Nanobody edits at the surface of a Providencia NinX family phage protein

The site on this NinX family phage protein from Providencia mixed exposed aromatic and aliphatic side chains with acidic loops. A nanobody had to cover the nonpolar patches without stranding nearby charges away from water or a partner. All structures and effects on binding reported here came from computation, and none was measured.

Target sequence: MMITVRARELRGKALDWAVIEANGESHREDAYRKHYSEQWEHCGELLEKYCIELSIYEDFYSATRVSTSPRDDSDYPIGHGSNYREAICRFVVLYQLGEEVQIPASLQES

Starting nanobody: QVQLVESGGGLVQAEGSLRLSCLVSGDISSISVLGWYRQAPGKQREFVARITSKDTTKYADSVRGRFTISKDNSKKTLYLQMGSLQPEDTAVYYCRLDSYYIYWGQGTQVTVSS

Modelled complex:
């Protein structure tokens, strides 16, 4: 059963699941071995793939895509988080899937 | 709809002062960053200063000690107090808001004559 949640509220396993979907990996046999929000090595792949700029502030982290072309005037969302992994993962979900996403109800925290 | 409107630019003699304002309208995130950037003719846009929703500040080295960024939440206005202005400070100054997205103002011209 799928439920709709706000991308900006995702965390933990729900966020990891959404990143796998956003990153186009749901068809891969080994996709769900990745814990994007919890492990630097997995999260780091996203930085390069999406050309993400991370901004570090005293109380929060922000992640957004850096334009790679002078003609690129697209509006990019900003992912915010309490750590750099969360900000990056939320950016990827926002960018690829939008502000609301569907996740399995089994991943909803109680 | 978020809009940023800069004002306060103009012509000033070297060693003079100017105060720039940026009026922010629309719905913005409680976690946000407001900043000033500038672009001189033939150069790339460069960072000047920013202030977070938690009131932490950062300045470019070239303006530290001469410029002061501040905001007034009740007036939804960002300020840049510029002192000891030099000809190399001549540029179009842009207000930037990092909220749900990145927003830019239209810019205000600052010209410092020698």
């Amino acid at each position: 059963m799928m439920i709709t949640v706000r991308a900006r509220e995702l965390r933990g396993k729900a966020l990891d699941w959404a990143v796998i979907e956003a990153n186009g990996e749901s068809h891969r046999e080994d996709a769900y071995r990745k814990h994007y929000s919890e492990q630097w090595e997995h999260c780091g792949e996203l930085l390069e793939k999406y050309c993400i700029e991370l901004s570090i502030y005293e109380d929060f982290y922000s992640a957004t895509r850096v334009s790679t072309s002078p003609r690129d005037d697209s509006d990019y969302p900003i992912g915010h988080g309490s750590n750099y992994r969360e900000a990056i993962c939320r950016f990827v979900v926002l960018y690829q899937l939008g502000e609301e996403v569907q996740i399995p109800a089994s991943l909803q925290e109680s | 709809q978020v809009q940023l409107v800069e004002s306060g630019g103009g012509l000033v003699q070297a060693e003079g002062s100017l105060r720039l304002s940026c009026l922010v309208s629309g719905d913005i995130s409680s976690i946000s960053v407001l900043g000033w950037y500038r672009q001189a003719p033939g150069k790339q846009r460069e960072f000047v200063a920013r202030i977070t929703s938690k009131d932490t500040t950062k300045y470019a080295d070239s303006v530290r000690g001469r410029f002061t960024i501040s905001k007034d939440n009740s007036k939804k206005t960002l300020y840049l107090q510029m002192g000891s202005l030099q000809p190399e400070d001549t540029a179009v100054y842009y207000c930037r808001l990092d909220s749900y997205y990145i927003y830019w103002g239209q810019g205000t011209q600052v010209t410092v004559s020698s």

Numbering ran sequentially along each chain, without an antibody numbering scheme. Each candidate was made from, and compared with, the current lead, initially the starting nanobody.

(1) The first candidate carried threonine in place of Ile31, tyrosine in place of Ser32 and tryptophan in place of Tyr101. In CDR1, Ile31 had packed against target Phe60 and His80, while Ser32 grazed Phe60; in CDR3, Tyr101 had covered target Asp75, Tyr76 and Pro77. The candidate was a much poorer predicted binder. It had no reliable pose, and no single edit could be blamed.

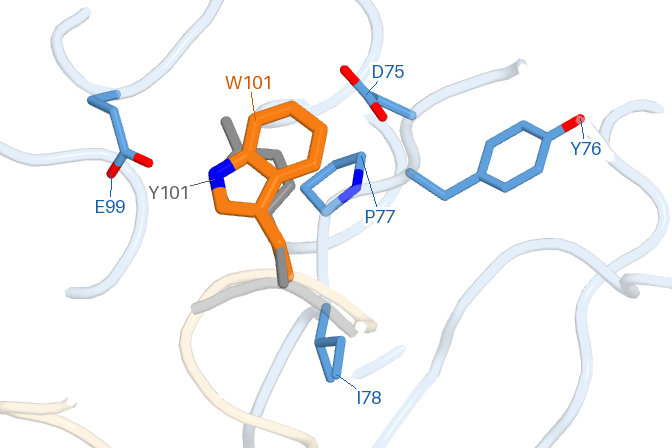
Tryptophan in place of Tyr101 near target Asp75, Tyr76 and Pro77, with the old side chain gray, the new one orange and target residues blue. These views use one predicted model apiece and draw its polar contacts as dashes; the text counts only contacts that most of the models share.

(2) Isoleucine was tried in place of Asp98, a CDR3 residue resting against target Ile78. The edit was computed to be strongly unfavorable, and the model could not place the nanobody confidently. A nonpolar partner might seem suited to Ile78, but aspartate may have been supporting the loop's shape.

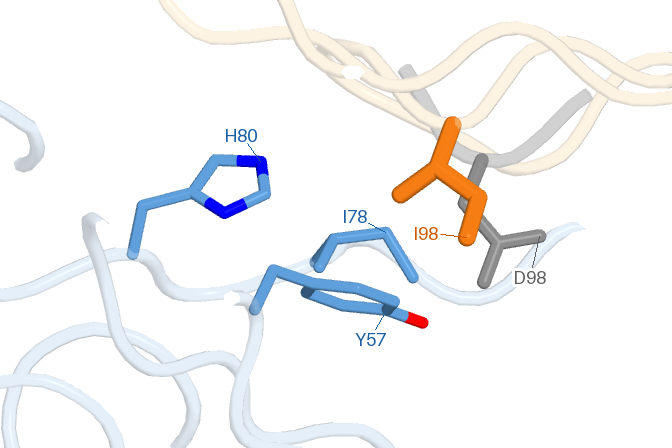
Isoleucine in place of Asp98, with target Tyr57, Ile78 and His80.

(3) This candidate combined isoleucine in place of Arg50, leucine in place of Ser99 and valine in place of Tyr101. Arg50 in CDR2 had packed on target Tyr57, Ser99 had made a backbone hydrogen bond to target His80, and Tyr101 had lain along target residues 75 to 77. Binding was predicted to weaken sharply. No dependable pose emerged, and the three effects could not be separated.

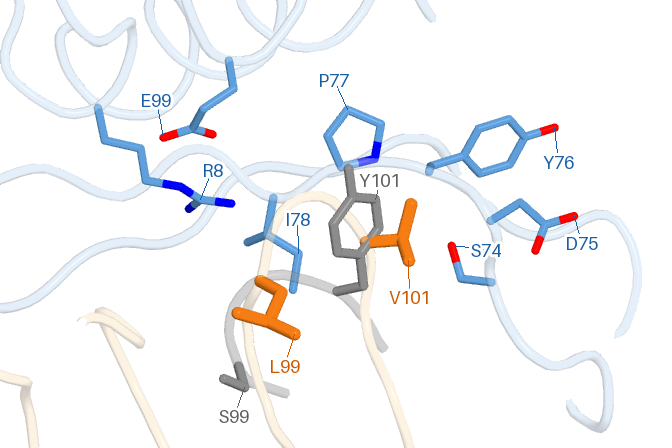
Valine in place of Tyr101 and leucine in place of Ser99, with target Arg8, Tyr76, Pro77 and Ile78.

(4) Isoleucine was introduced in place of Val33, which sat in CDR1 against target Tyr57 and Phe60. The candidate was less likely to bind, by the model, and its pose was uncertain. The chemistry remained nonpolar, suggesting little room for an extra carbon.

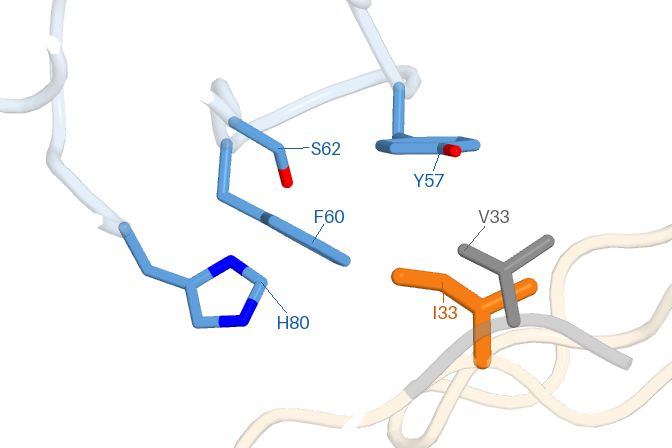
Isoleucine in place of Val33, with target Tyr57 and Phe60.

(5) The edits were valine in place of Ile31, serine in place of Thr56 and methionine in place of Tyr100. Ile31 had touched target Phe60 and His80, and Thr56 in CDR2 had hydrogen-bonded to target Glu58. Tyr100 in CDR3 had packed on target Arg8 and made backbone hydrogen bonds to Arg8 and Ile78. The combination was predicted to impair binding. Val31 lost steady contact, Ser56 only brushed Glu58, and Met100 kept the Ile78 bond but left Arg8 for target Glu99. These losses may have outweighed gains elsewhere, including contacts from binder Ser32 to Phe60 and His80.

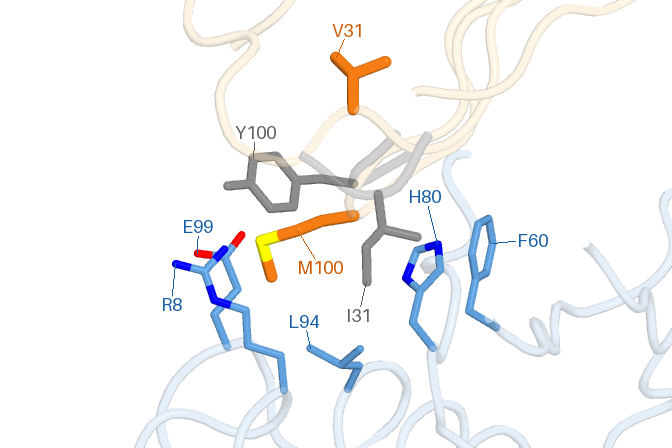
Methionine in place of Tyr100 and valine in place of Ile31, with target Arg8, Phe60, His80 and Glu99.

(6) Aspartate was tested in place of Ser99, the CDR3 residue with a backbone hydrogen bond to target His80. The edit was predicted to strengthen binding greatly, and the candidate became the current lead. Asp99 itself scarcely reached target Ile78 and His80. However, binder Lys54 and Arg96 gained salt bridges to target Asp59 and Glu53, respectively, and binder Ile102 gained packing on target Thr64, although binder Val33 left Phe60. The benefit was probably indirect, perhaps through a reseated CDR3.

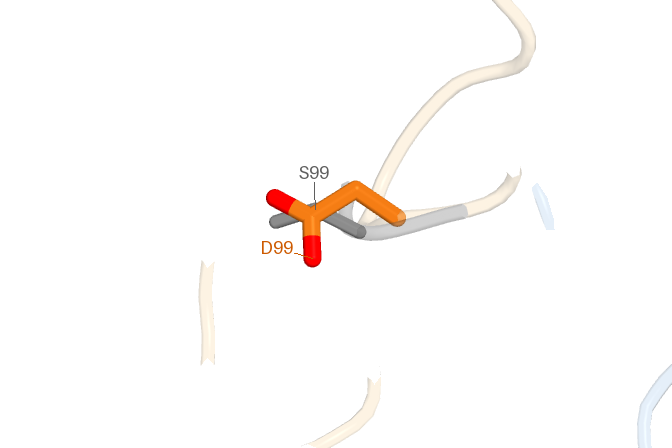
Aspartate in place of Ser99, with no target residue near enough to be drawn.

(7) CDR3 received aspartate in place of Tyr100, valine in place of Ile102 and valine in place of Tyr103. Tyr100 had engaged target Arg8 and Ile78, and Tyr103 had grazed target Asp75. Ile102 had packed on target Thr64 and Ile78 and paired its backbone with that of Tyr76. This better predicted binder became the current lead. Asp100 kept the earlier contacts and added a salt bridge to Arg8, Val102 preserved those of isoleucine, and Val103 made no steady contact. The salt bridge was a tempting explanation, but this comparison did not isolate it.

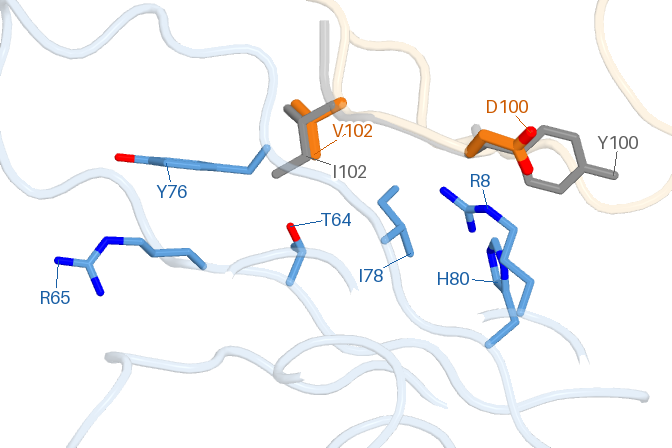
Valine in place of Ile102 and aspartate in place of Tyr100, with target Arg8, Thr64, Tyr76 and Ile78.

(8) Serine in place of Thr56, the hydrogen-bond partner of target Glu58, was examined alone. Predicted binding was essentially unchanged, and the current lead was retained. Ser56 made no lasting contact, while binder Trp104 gained packing on target Asp73. The Glu58 bond appeared dispensable.

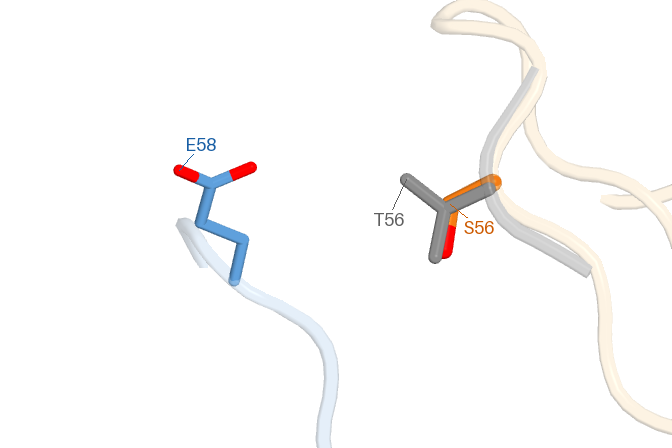
Serine in place of Thr56, with target Glu58.

(9) This candidate had asparagine in place of Ile31, glycine in place of Arg96 and tryptophan in place of Tyr101. Ile31 had packed on target Phe60 and His80, and Arg96 in CDR3 had paired with target Glu53. Tyr101 had by then covered target Tyr76, Pro77 and Glu99, hydrogen-bonding to the last. The set was computed to be highly unfavorable and gave no trustworthy pose. Losing nonpolar surface, a charge or a hydroxyl could each have contributed.

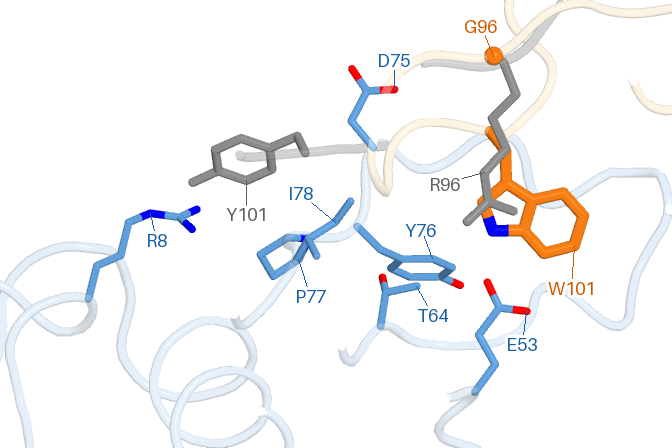
Tryptophan in place of Tyr101 and glycine in place of Arg96, overlaid on the earlier pose with target Glu53, Tyr76 and Pro77.

(10) Histidine was put in place of Arg96, whose side chain formed the salt bridge with target Glu53. The candidate was far less likely to bind, by the model, and lacked a well-defined pose. Shorter and mostly uncharged at neutral pH, histidine probably could not sustain the ion pair.

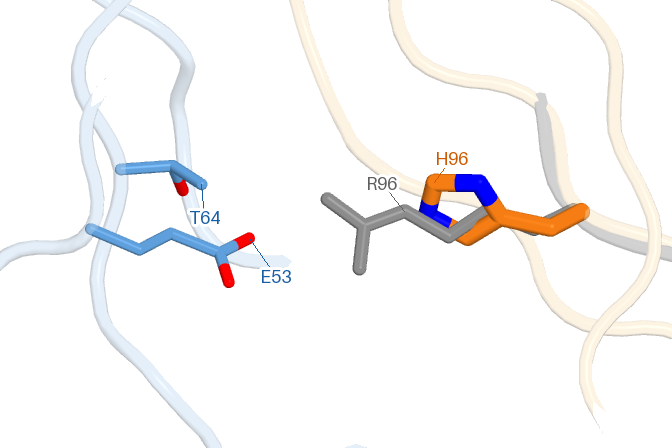
Histidine in place of Arg96, overlaid on the earlier pose with target Glu53 and Thr64.

(11) The sole edit was asparagine in place of Val102, which had packed on target Thr64 and Ile78 and bonded to the Tyr76 backbone. It was predicted to impair binding severely, with no secure placement of the nanobody. A polar amide probably suited this largely nonpolar patch poorly, and asparagine also favors an extended backbone less than valine does.

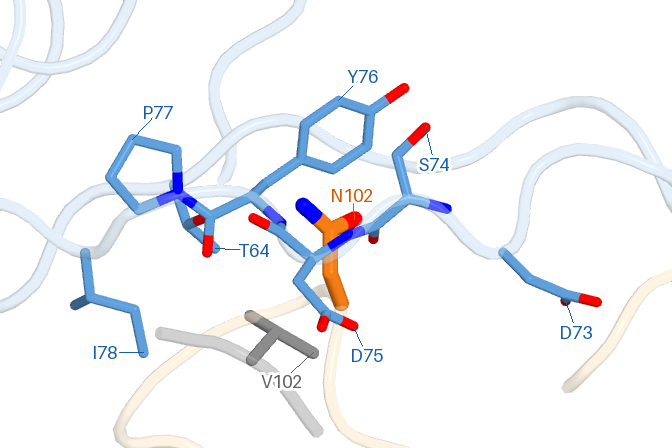
Asparagine in place of Val102, overlaid on the earlier pose with target Thr64, Tyr76 and Ile78.

(12) Tyrosine in place of Thr56 accompanied valine in place of Tyr101 and histidine in place of Val102. Thr56 had bonded to target Glu58, Tyr101 had covered target Tyr76, Pro77 and Glu99, and Val102 had met target Thr64, Tyr76 and Ile78. The result was a far poorer predicted binder in a different pose. Tyr56 lay on target Leu97 and Gly98, Val101 brushed target Arg65, and His102 engaged Arg65 and Thr68. These contacts apparently did not compensate for the original CDR3 packing.

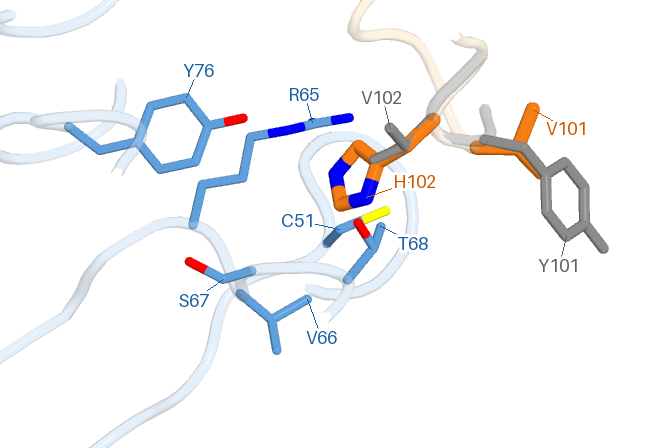
Histidine in place of Val102 and valine in place of Tyr101, with the two binders superimposed near target Arg65, Thr68 and Tyr76.

(13) Threonine was tried in place of Asp98, which still rested on target Ile78. Binding was predicted to weaken substantially. Thr98 kept that contact and binder Asp99 gained a backbone hydrogen bond to target His80, but binder Val102 lost target Thr64. These small shifts did not readily explain so large an effect. Like isoleucine, threonine is uncharged and branched next to the backbone, either of which might have disturbed the loop.

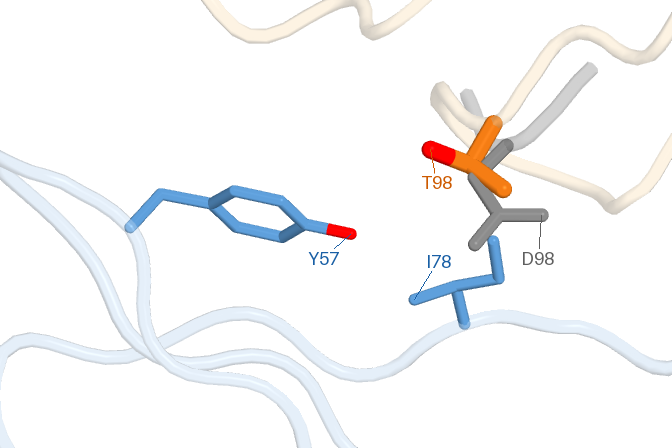
Threonine in place of Asp98, with target Tyr57 and Ile78.

(14) Tyrosine was restored in place of Asp100, which had a salt bridge and packing with target Arg8 and backbone hydrogen bonds to Arg8 and Ile78. The edit was predicted to improve binding, and the candidate became the current lead. Tyr100 kept everything except the salt bridge, while framework Arg45 of the binder gained hydrogen bonds to target Ser67 and Thr68 and packing on Pro70. An aromatic ring may have served Arg8 better than an exposed ion pair. In hindsight, the gain in candidate 7 probably came from position 102, position 103 or both.

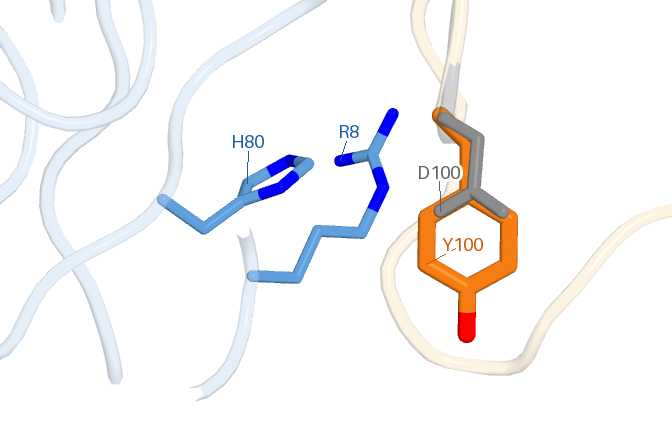
Tyrosine in place of Asp100, with target Arg8 and His80.

(15) The candidate carried asparagine in place of Lys54, tyrosine in place of Asp99 and lysine in place of Val102. Lys54 in CDR2 had paired with target Asp59, Asp99 had grazed target Ile78 and His80, and Val102 had contacted target Thr64, Tyr76 and Ile78. The edits were computed to be very unfavorable. Lys102 kept valine's contacts and added a salt bridge to target Glu53 and hydrogen bonds to Arg65 and Ser67. However, Asn54 lost steady contact, Tyr99 remained peripheral, and binder Ile31 left target Phe60 and His80. The losses probably outweighed the added polar contacts, though no edit was isolated.

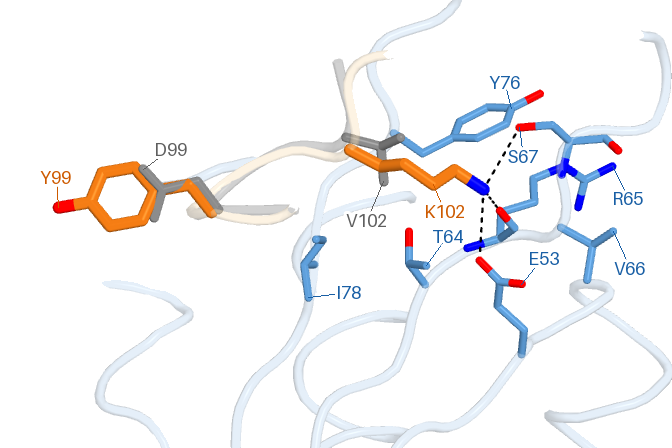
Lysine in place of Val102 and tyrosine in place of Asp99, with target Glu53, Thr64, Arg65 and Ser67.

(16) Methionine was tested in place of Val33, which packed on target Tyr57. The candidate was much less likely to bind, by the model, and no confident complex was obtained. As with isoleucine, the larger side chain probably crowded a space that fitted valine.

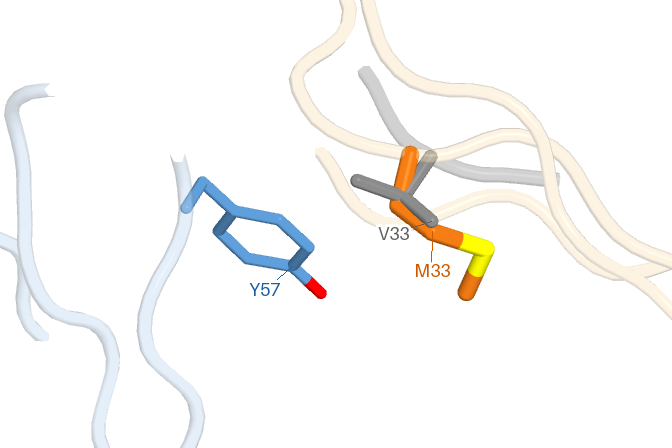
Methionine in place of Val33, with target Tyr57.

Candidate 14 was the best overall, a far better predicted binder than the start, with a confidently modelled interface. It retained aspartate in place of Ser99, valine in place of Ile102 and valine in place of Tyr103.

Final nanobody: QVQLVESGGGLVQAEGSLRLSCLVSGDISSISVLGWYRQAPGKQREFVARITSKDTTKYADSVRGRFTISKDNSKKTLYLQMGSLQPEDTAVYYCRLDDYYVVWGQGTQVTVSS

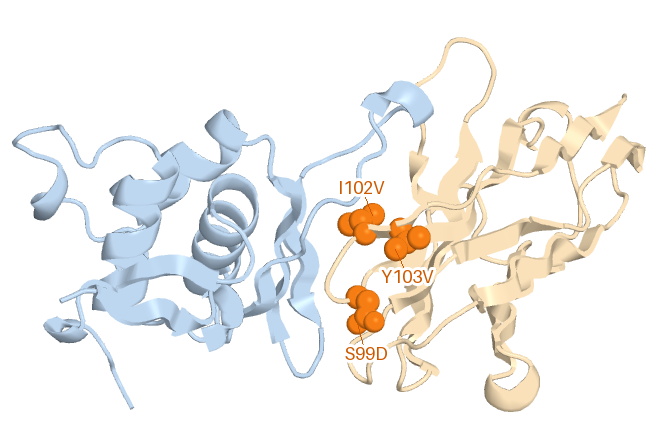
The final complex, with the target pale blue, the binder pale orange and side chains that differ from the start as orange spheres.

The predictions favored a CDR3 whose backbone paired with target Tyr76 and Ile78 through binder positions 102 and 100. Single edits supported a nonpolar residue at 102 against target Thr64 and Ile78, tyrosine at 100 against target Arg8, arginine at 96 opposite target Glu53, aspartate at 98 and 99, and a compact valine at 33 beside target Tyr57. Binder Ile31 on target Phe60 and His80, Arg50 on Tyr57, Lys54 opposite Asp59 and Tyr101 over Pro77 also appeared worth keeping, although they were changed only in combinations. Framework Arg45, Tyr94 and Trp104 extended the modelled interface over target Ser67, Thr68, Pro70 and Asp73, while position 56 tolerated serine. The predictions disfavored enlarging position 33, removing the charge at 96 or 98, putting a polar side chain at 102, and trading established packing for additional salt bridges.